# Mutating a minibinder against a SprT-like protein

The target, a SprT-like domain-containing protein from Chloroflexota: MQSPAGGWLSISSERGDDWLAEQLENLWEDRFQDTPRVNNVEIYFARPWKTRLGVISLIGNGHQTSIRINSLLCDSQVPDEICIVTVAHELVHYAHGFGSPLPRKFAHPHQGNVVSRELVLRGLSRELQYYRDWIADNWYPFYYSQMGHRRGRGHLRDVHRQPHARSAACHT

The starting minibinder, 82 residues long: MRRREEEEDDEEEERYREEDAEINRRAEPEVEEFQREMAGLSPEEFRRVLALWARAEEAGGAAGPPRYVGYRVPFSIPPPPR

Computed backbone of the complex, before any changes:
């Protein structure tokens, strides 16, 4: 364990891309075993967004799926459940053929609450309920408090360097 | 009446939505063709086809445009309450 002055302990109180990748692996193994991983999948904290928690993209002629997570979720003030539900949401898209090479199961990625139903079926109903409650009460006050300090606009494209670009937007 | 920073945030959010929609619209025909070509493949066959395409791309260079460049699916939350 590094020294407290190094900023990797509770002093920093932030998540990194390695933790995020660990959550993806855990979710895939625990809840998405029936979903084949058919291409290379990268996940990382990308940039802040006001009304968007993540984006899944299929790139590189289908060789690569990129899962970009809102960099404000690096902050430990955001409960783990928010990150976990966000990653699980993107895995549901992957399983449904959106942002992945798998066959599309639906005409549109969010039709008819299909993602929420899938999360409940996969045993994530507690996390989903916590997510809904926390977002309803806390997300926008948190967003405004953070963006007032950082001036983080959509022009944080400076972290666009590569699909696997690490969480430069997470303040490191 | 909003603060200037909130108006800039709203404009930036709209630009994201427009960019995503444009990228997806351009990619949709190739995504649909890809899905048709891959229909019925087992996961192993799928991986093999993707591996062959990667090798052909390396060997042949610009054999054709990328099929899935920039296709995006956002996870959005409800707008702020009044």
């Amino acid at each position: 364990m590094q020294s407290p002055a190094g900023g990797w302990l509770s002093i920093s109180s932030e998540r990194g891309d390695d933790w995020l990748a660990e959550q993806l692996e855990n979710l895939w193994e625990d809840r998405f075993q029936d979903t084949p991983r058919v291409n290379n999948v990268e996940i990382y904290f990308a940039r802040p967004w006001k009304t968007r928690l993540g984006v899944i993209s299929l790139i590189g002629n289908g060789h690569q799926t990129s899962i970009r997570i809102n960099s404000l979720l690096c902050d430990s003030q955001v409960p783990d459940e928010i990150c976990i539900v966000t990653v699980a949401h993107e895995l549901v898209h992957y399983a449904h053929g959106f942002g992945s090479p798998l066959p599309r199961k639906f005409a549109h990625p969010h039709q008819g609450n299909v993602v929420s139903r899938e999360l409940v079926l996969r045993g994530l109903s507690r996390e989903l309920q916590y997510y809904r409650d926390w977002i309803a009460d806390n997300w926008y006050p948190f967003y405004y408090s953070q963006m007032g300090h950082r001036r983080g606009r959509g022009h944080l494209r400076d972290v666009h360097r590569q699909p696997h670009a690490r969480s430069a937007a997470c303040h490191t | 009446m909003r603060r200037r920073e909130e108006e800039e945030d709203d404009e930036e959010e709209e630009r994201y939505r427009e960019e995503d929609a444009e990228i997806n619209r351009r990619a949709e025909p190739e995504v649909e063709e890809f899905q048709r070509e891959m229909a019925g493949l087992s996961p192993e066959e799928f991986r093999r086809v993707l591996a062959l395409w990667a090798r052909a791309e390396e060997a042949g260079g610009a054999a054709g445009p990328p099929r899935y460049v920039g296709y995006r699916v956002p996870f959005s939350i409800p707008p702020p309450p009044r």

A binder strand pairs with the target strand spanning Leu53 to Leu58. The binder's first helix runs past the target's basic Arg47, Lys50 and Arg52, while its second faces target Pro36, Val38 and Pro101. All structures and outcomes here come from computational prediction, not measurement.

## 1. P66T/F75S

Problem: Binder Pro66 grazes target Asn61. Binder Phe75 pairs its backbone with target Leu53 and Gly54 and nestles among Leu53, Thr86, His89 and Tyr131. Does P66T/F75S compromise predicted recognition of the target?

Solution: Yes, predicted recognition is compromised, and the starting design remains the current lead. No reliable complex emerges. Serine probably cannot fill the ring's pocket, though the two mutations are not separated.

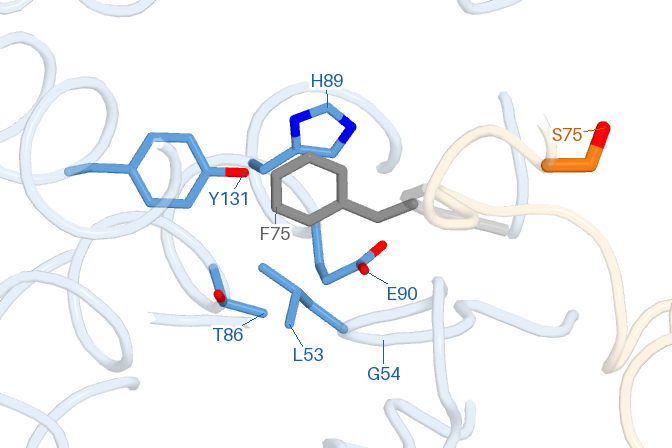
F75S overlaid on the earlier pose near target Leu53, His89 and Tyr131, with the old side chain gray, the new orange and target residues blue. These views use one predicted model apiece and draw its polar contacts as dashes; some don't hold up in repeat predictions, and the text doesn't count them.

## 2. V69F

Problem: Val69, in the loop before the binder's strand, just reaches target Leu58. So if I introduce V69F, does predicted binding go down?

Solution: No, it is predicted to go up, making this mutant the current lead. Phe69 only brushes target Ile59, and binder Glu57 loses its hydrogen bond to target Asn61, so the contacts leave the gain unexplained.

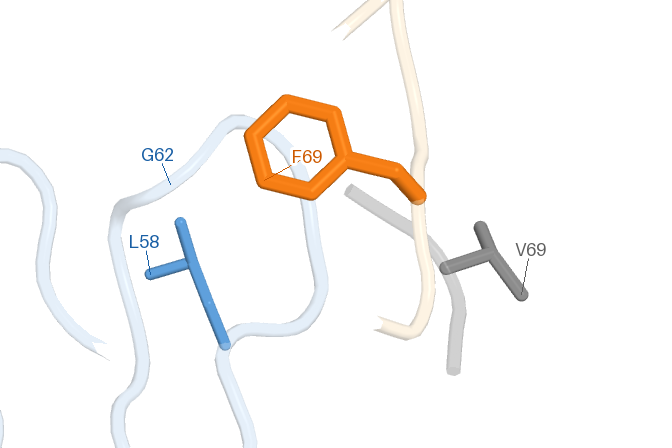
V69F beside target Leu58 and Gly62.

## 3. S76E

Problem: Ser76, on the binder's strand, lightly touches target Thr51 and Arg52. Which direction does predicted affinity move with S76E?

Solution: Sharply downward in the prediction, so the current lead stands. The mutant cannot be placed on the target with confidence, leaving no contacts to explain why the longer, charged side chain fares badly in this design.

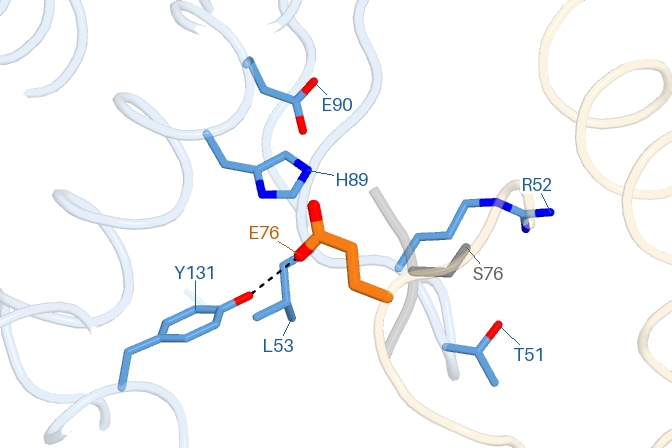
S76E with target Thr51, Arg52, His89 and Glu90.

## 4. P43V

Problem: Pro43, in the binder's second helix, has no consistent partner in the current lead. Does P43V confer improved recognition in the model?

Solution: Yes, modelled recognition improves, and we keep the mutation. Val43 rests against target Pro36, and binder Phe69 meets target Asn61. Binder Asp9 trades a salt bridge with target Arg151 for a hydrogen bond to Tyr143. The new nonpolar contact may help seat the helix.

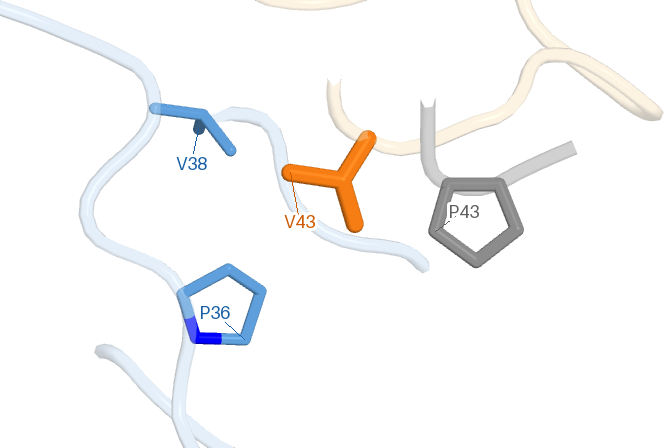
P43V near target Pro36 and Val38.

## 5. Y16L/G70E

Problem: Tyr16, in the binder's first helix, lies against target Arg47 and Trp49 and hydrogen-bonds to that arginine. Gly70, on the binder's strand, skims target Leu58 and Ile59. Does Y16L/G70E reduce predicted affinity?

Solution: No, it raises predicted affinity, and both mutations carry forward. Glu70 forms a salt bridge with target Arg68, while Leu16 makes only faint contact. The new charge pair is a plausible cause, but this mutant alone cannot assign the credit.

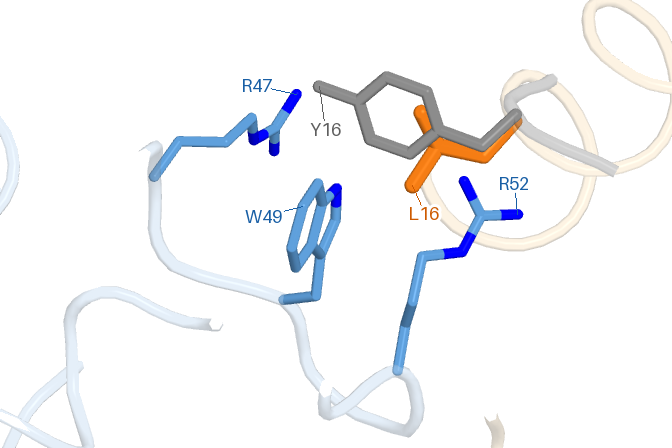
Y16L with target Arg47, Trp49 and Arg52.

## 6. E13D/E57R

Problem: Glu13, in the binder's first helix, hydrogen-bonds to target Thr51 and the Lys50 backbone. Glu57, in the second, hardly reaches target Asn61 and His63. Does E13D/E57R compromise predicted recognition?

Solution: No, predicted recognition is essentially unaffected, and neither mutation is kept. The shorter Asp13 retains only the Thr51 bond, and Arg57 finds no stable partner. The lost contacts seem to contribute little.

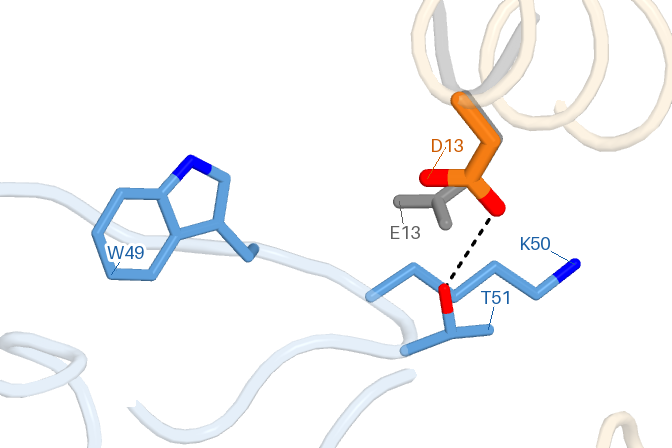
E13D beside target Trp49, Lys50 and Thr51.

## 7. F34L/S76E

Problem: Phe34, in the binder's first helix, contacts target Leu58, Asn61, Gly62 and Pro101. Binder Ser76 still grazes target Thr51 and Arg52. If I introduce F34L/S76E, does predicted binding go down?

Solution: No, predicted binding goes up, and this becomes the current lead. Leu34 keeps only the Pro101 contact, which binder Gln35 and Met38 now share. Glu76 forms a salt bridge with target Arg52.

Recall that S76E alone does badly in an earlier background. Perhaps the smaller Leu34, or the mutations adopted in between, let the binder settle where glutamate can pair with arginine. A mutation's effect can depend on the rest of the sequence.

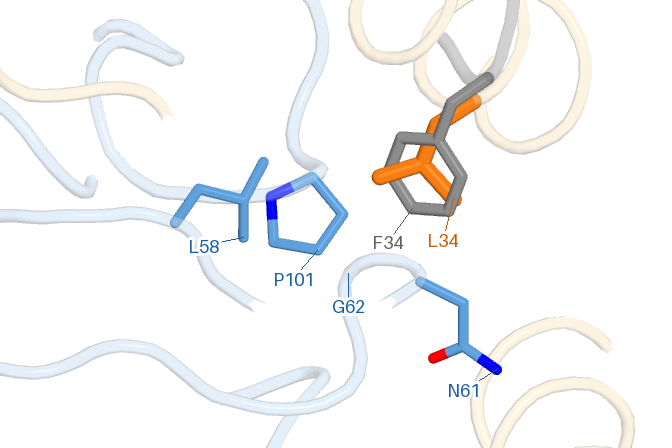
F34L with target Leu58, Asn61, Gly62 and Pro101.

## 8. E13D

Problem: Binder Glu13 still lies against target Lys50 and Thr51, hydrogen-bonding to both. Which way does computed affinity move with E13D alone?

Solution: Nowhere much; computed affinity stays put, and we retain Glu13. Aspartate, one carbon shorter, scarcely reaches either residue, again suggesting that these bonds are dispensable.

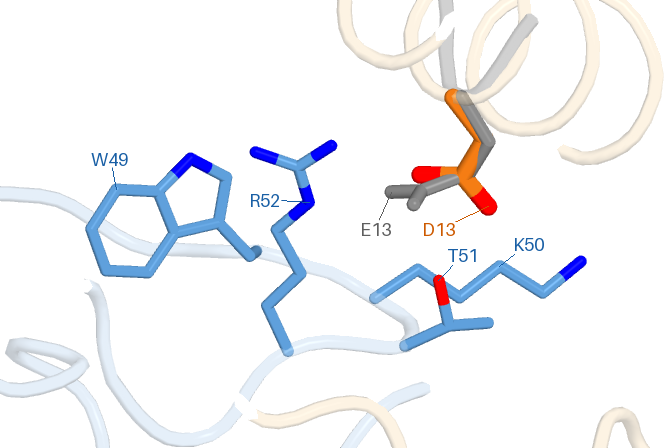
E13D near target Lys50, Thr51 and Arg52.

## 9. E5D

Problem: Glu5, early in the binder's first helix, leans on target Arg151. Does E5D improve predicted recognition?

Solution: No; predicted recognition is about the same, and the current lead stays. Asp5 makes no lasting contact, so this position is probably peripheral.

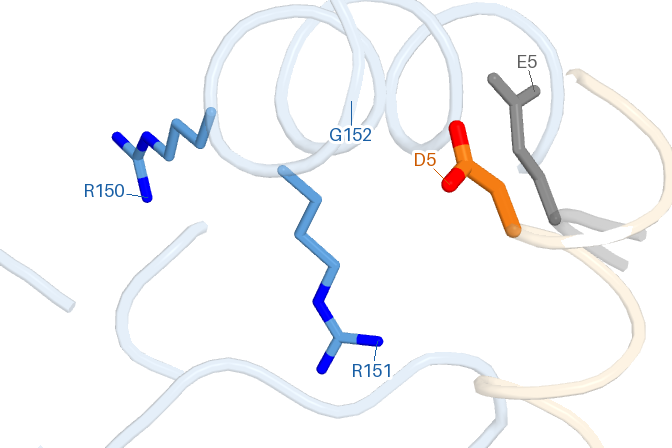
E5D with target Arg150, Arg151 and Gly152.

## 10. F69W

Problem: Binder Phe69 now sits against target Leu58, Gly60 and Asn61, with a backbone hydrogen bond to Gly60. Does F69W reduce the binder's expected affinity?

Solution: No, it leaves expected affinity roughly as is, and Phe69 stays. Tryptophan preserves those contacts, reaches target Gly62 and adds a hydrogen bond to the Gly60 backbone. Phenylalanine may already supply what this loop needs, so that extra contacts bring no clear gain.

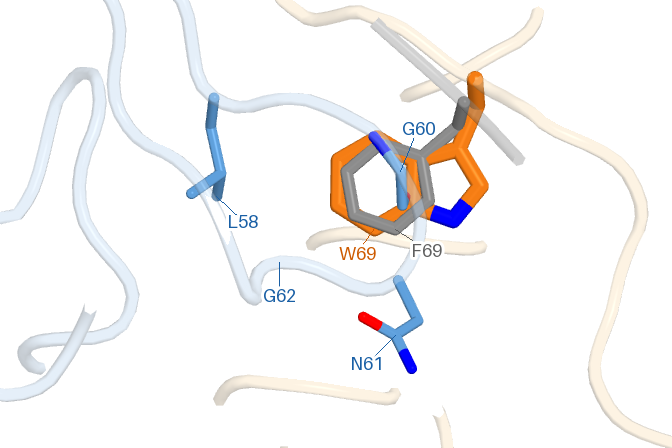
F69W beside target Leu58, Gly60, Asn61 and Gly62.

## 11. R72E

Problem: Arg72, on the binder's strand, lies against target Val55 and near the like charge of target Arg68. Does R72E compromise modelled recognition?

Solution: Yes, modelled recognition suffers, so we keep Arg72. Glu72 gains a salt bridge with Arg68 and a hydrogen bond to target Ser57, but loses Val55. Arginine's long chain may be worth more as packing than the new charge pair, especially since binder Glu70 already pairs with Arg68.

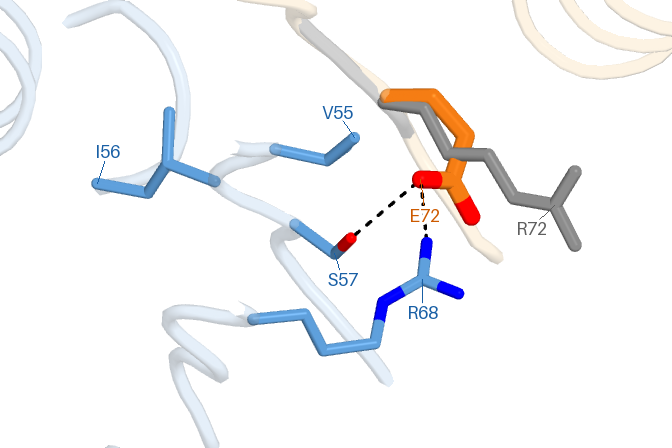
R72E with target Val55, Ser57 and Arg68.

## 12. V31I

Problem: Val31, in the binder's first helix, touches target Leu58. So if I introduce V31I, does predicted binding drop?

Solution: No, predicted binding holds about steady, and Val31 remains. Ile31 only brushes target Arg104. The binder's second helix gains contacts while its Gln35 loses hydrogen bonds to the target backbone, changes that may cancel.

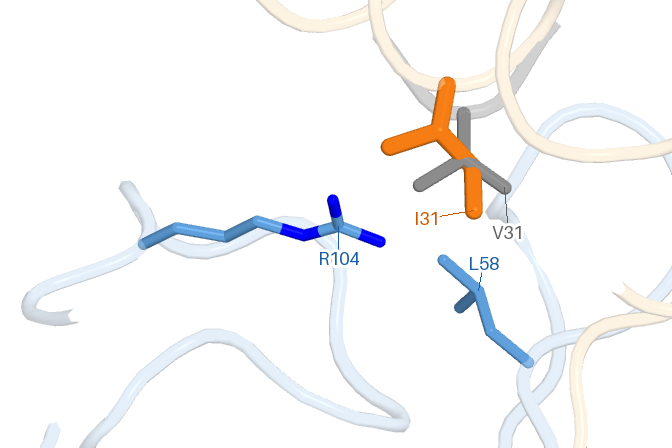
V31I near target Leu58 and Arg104.

## 13. E5S

Problem: Return to binder Glu5, resting against target Arg151. Which direction does predicted affinity move with E5S?

Solution: Predicted affinity hardly moves, and the current lead is unchanged. Ser5 just grazes target His149. Taken with E5D, this suggests that neither length nor charge matters much here.

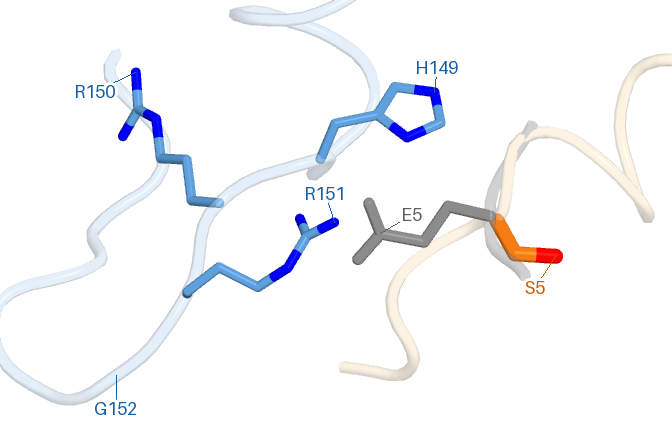
E5S with target His149, Arg150 and Arg151.

## 14. V31E/F75S

Problem: Binder Val31 meets target Leu58, and binder Phe75 occupies the pocket lined by target Leu53, Thr86, His89 and Tyr131. Does V31E/F75S confer improved recognition in the prediction?

Solution: No, predicted recognition worsens greatly, and both mutations are dropped. No dependable binding arrangement appears. Both mutants containing F75S do poorly, which implicates the missing ring, although it is never removed alone. A charge beside nonpolar Leu58 may add to the cost.

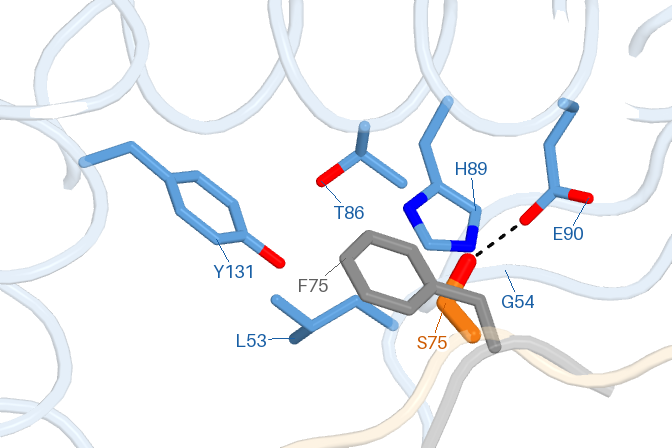
F75S among target Leu53, Thr86, His89 and Tyr131.

## 15. F46M

Problem: Phe46, in the binder's second helix, presses against target Val38 and Pro101. Does F46M reduce computed affinity?

Solution: No, it raises computed affinity, and the mutant becomes the current lead. Met46 keeps the Val38 contact. Binder Leu50 now reaches target Val38 and Pro101, and binder Ala54 meets target His63, though binder Gln35 and Met38 leave Pro101. Flexible methionine may let the helix fit more closely.

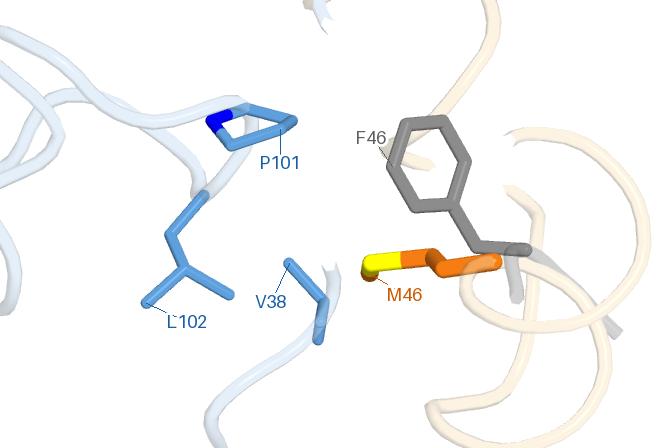
F46M beside target Val38, Pro101 and Leu102.

## 16. L16Y

Problem: Binder Leu16 makes only glancing contact with target Arg47, Trp49 and Arg52. Does restoring tyrosine with L16Y compromise predicted recognition?

Solution: No, predicted recognition is much the same, so Leu16 stays. Tyr16 lies against target Trp49 and Arg52 and hydrogen-bonds to Thr51, while binder Glu13 loses its bond to target Lys50. This tolerance points to G70E as the likelier source of mutant 5's gain.

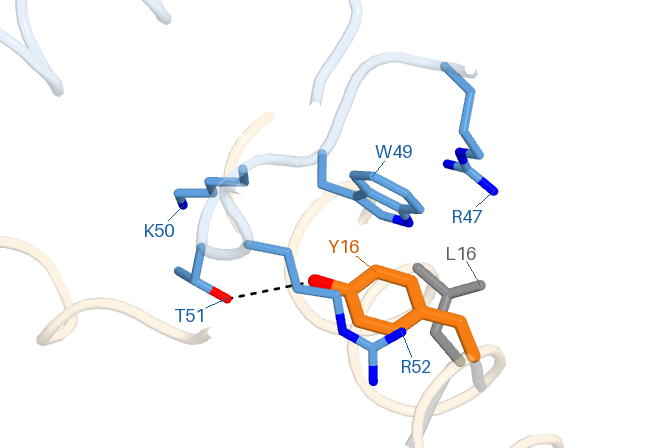
L16Y with target Arg47, Trp49, Thr51 and Arg52.

## The resulting design and its lessons

The best design overall is mutant 15: MRRREEEEDDEEEERLREEDAEINRRAEPEVEELQREMAGLSVEEMRRVLALWARAEEAGGAAGPPRYFEYRVPFEIPPPPR

It carries Y16L/F34L/P43V/F46M/V69F/G70E/S76E. Its predicted interface is confident and far better than the starting one.

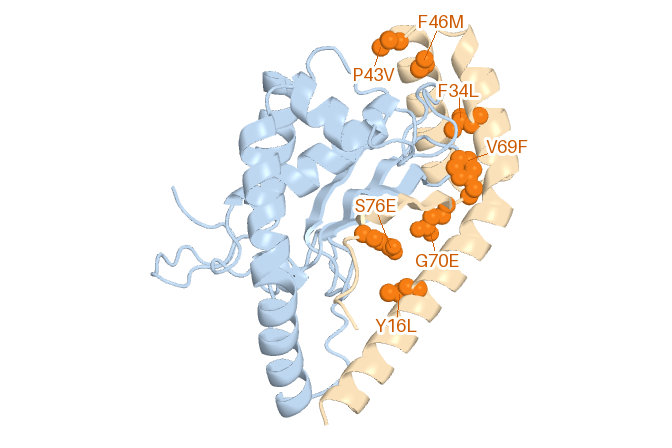
The final complex, with the target pale blue, the binder pale orange and the mutated side chains as orange spheres.

The predictions favor a binder strand that pairs with the target's backbone and presents nonpolar side chains: Val73 against target Ile56 and Phe98, aromatic Phe75 in the pocket by target His89, and Ile77, just past the strand, against target Trp139 and Tyr140. Positions 73 and 77 are untested, so their roles are inferred from contacts. Acidic residues at binder positions 70 and 76 complement target Arg68 and Arg52, although Glu76 is favored only in the later background containing Leu34.

Against the target's loops, the predictions favor an aromatic residue at binder position 69 and moderately sized nonpolar ones at 34, 43 and 46. Binder positions 5, 13 and 16 tolerate the substitutions tried. The changes to avoid are shrinking Phe75 to serine, particularly alongside a charge at position 31, and giving up Arg72 merely to gain a salt bridge.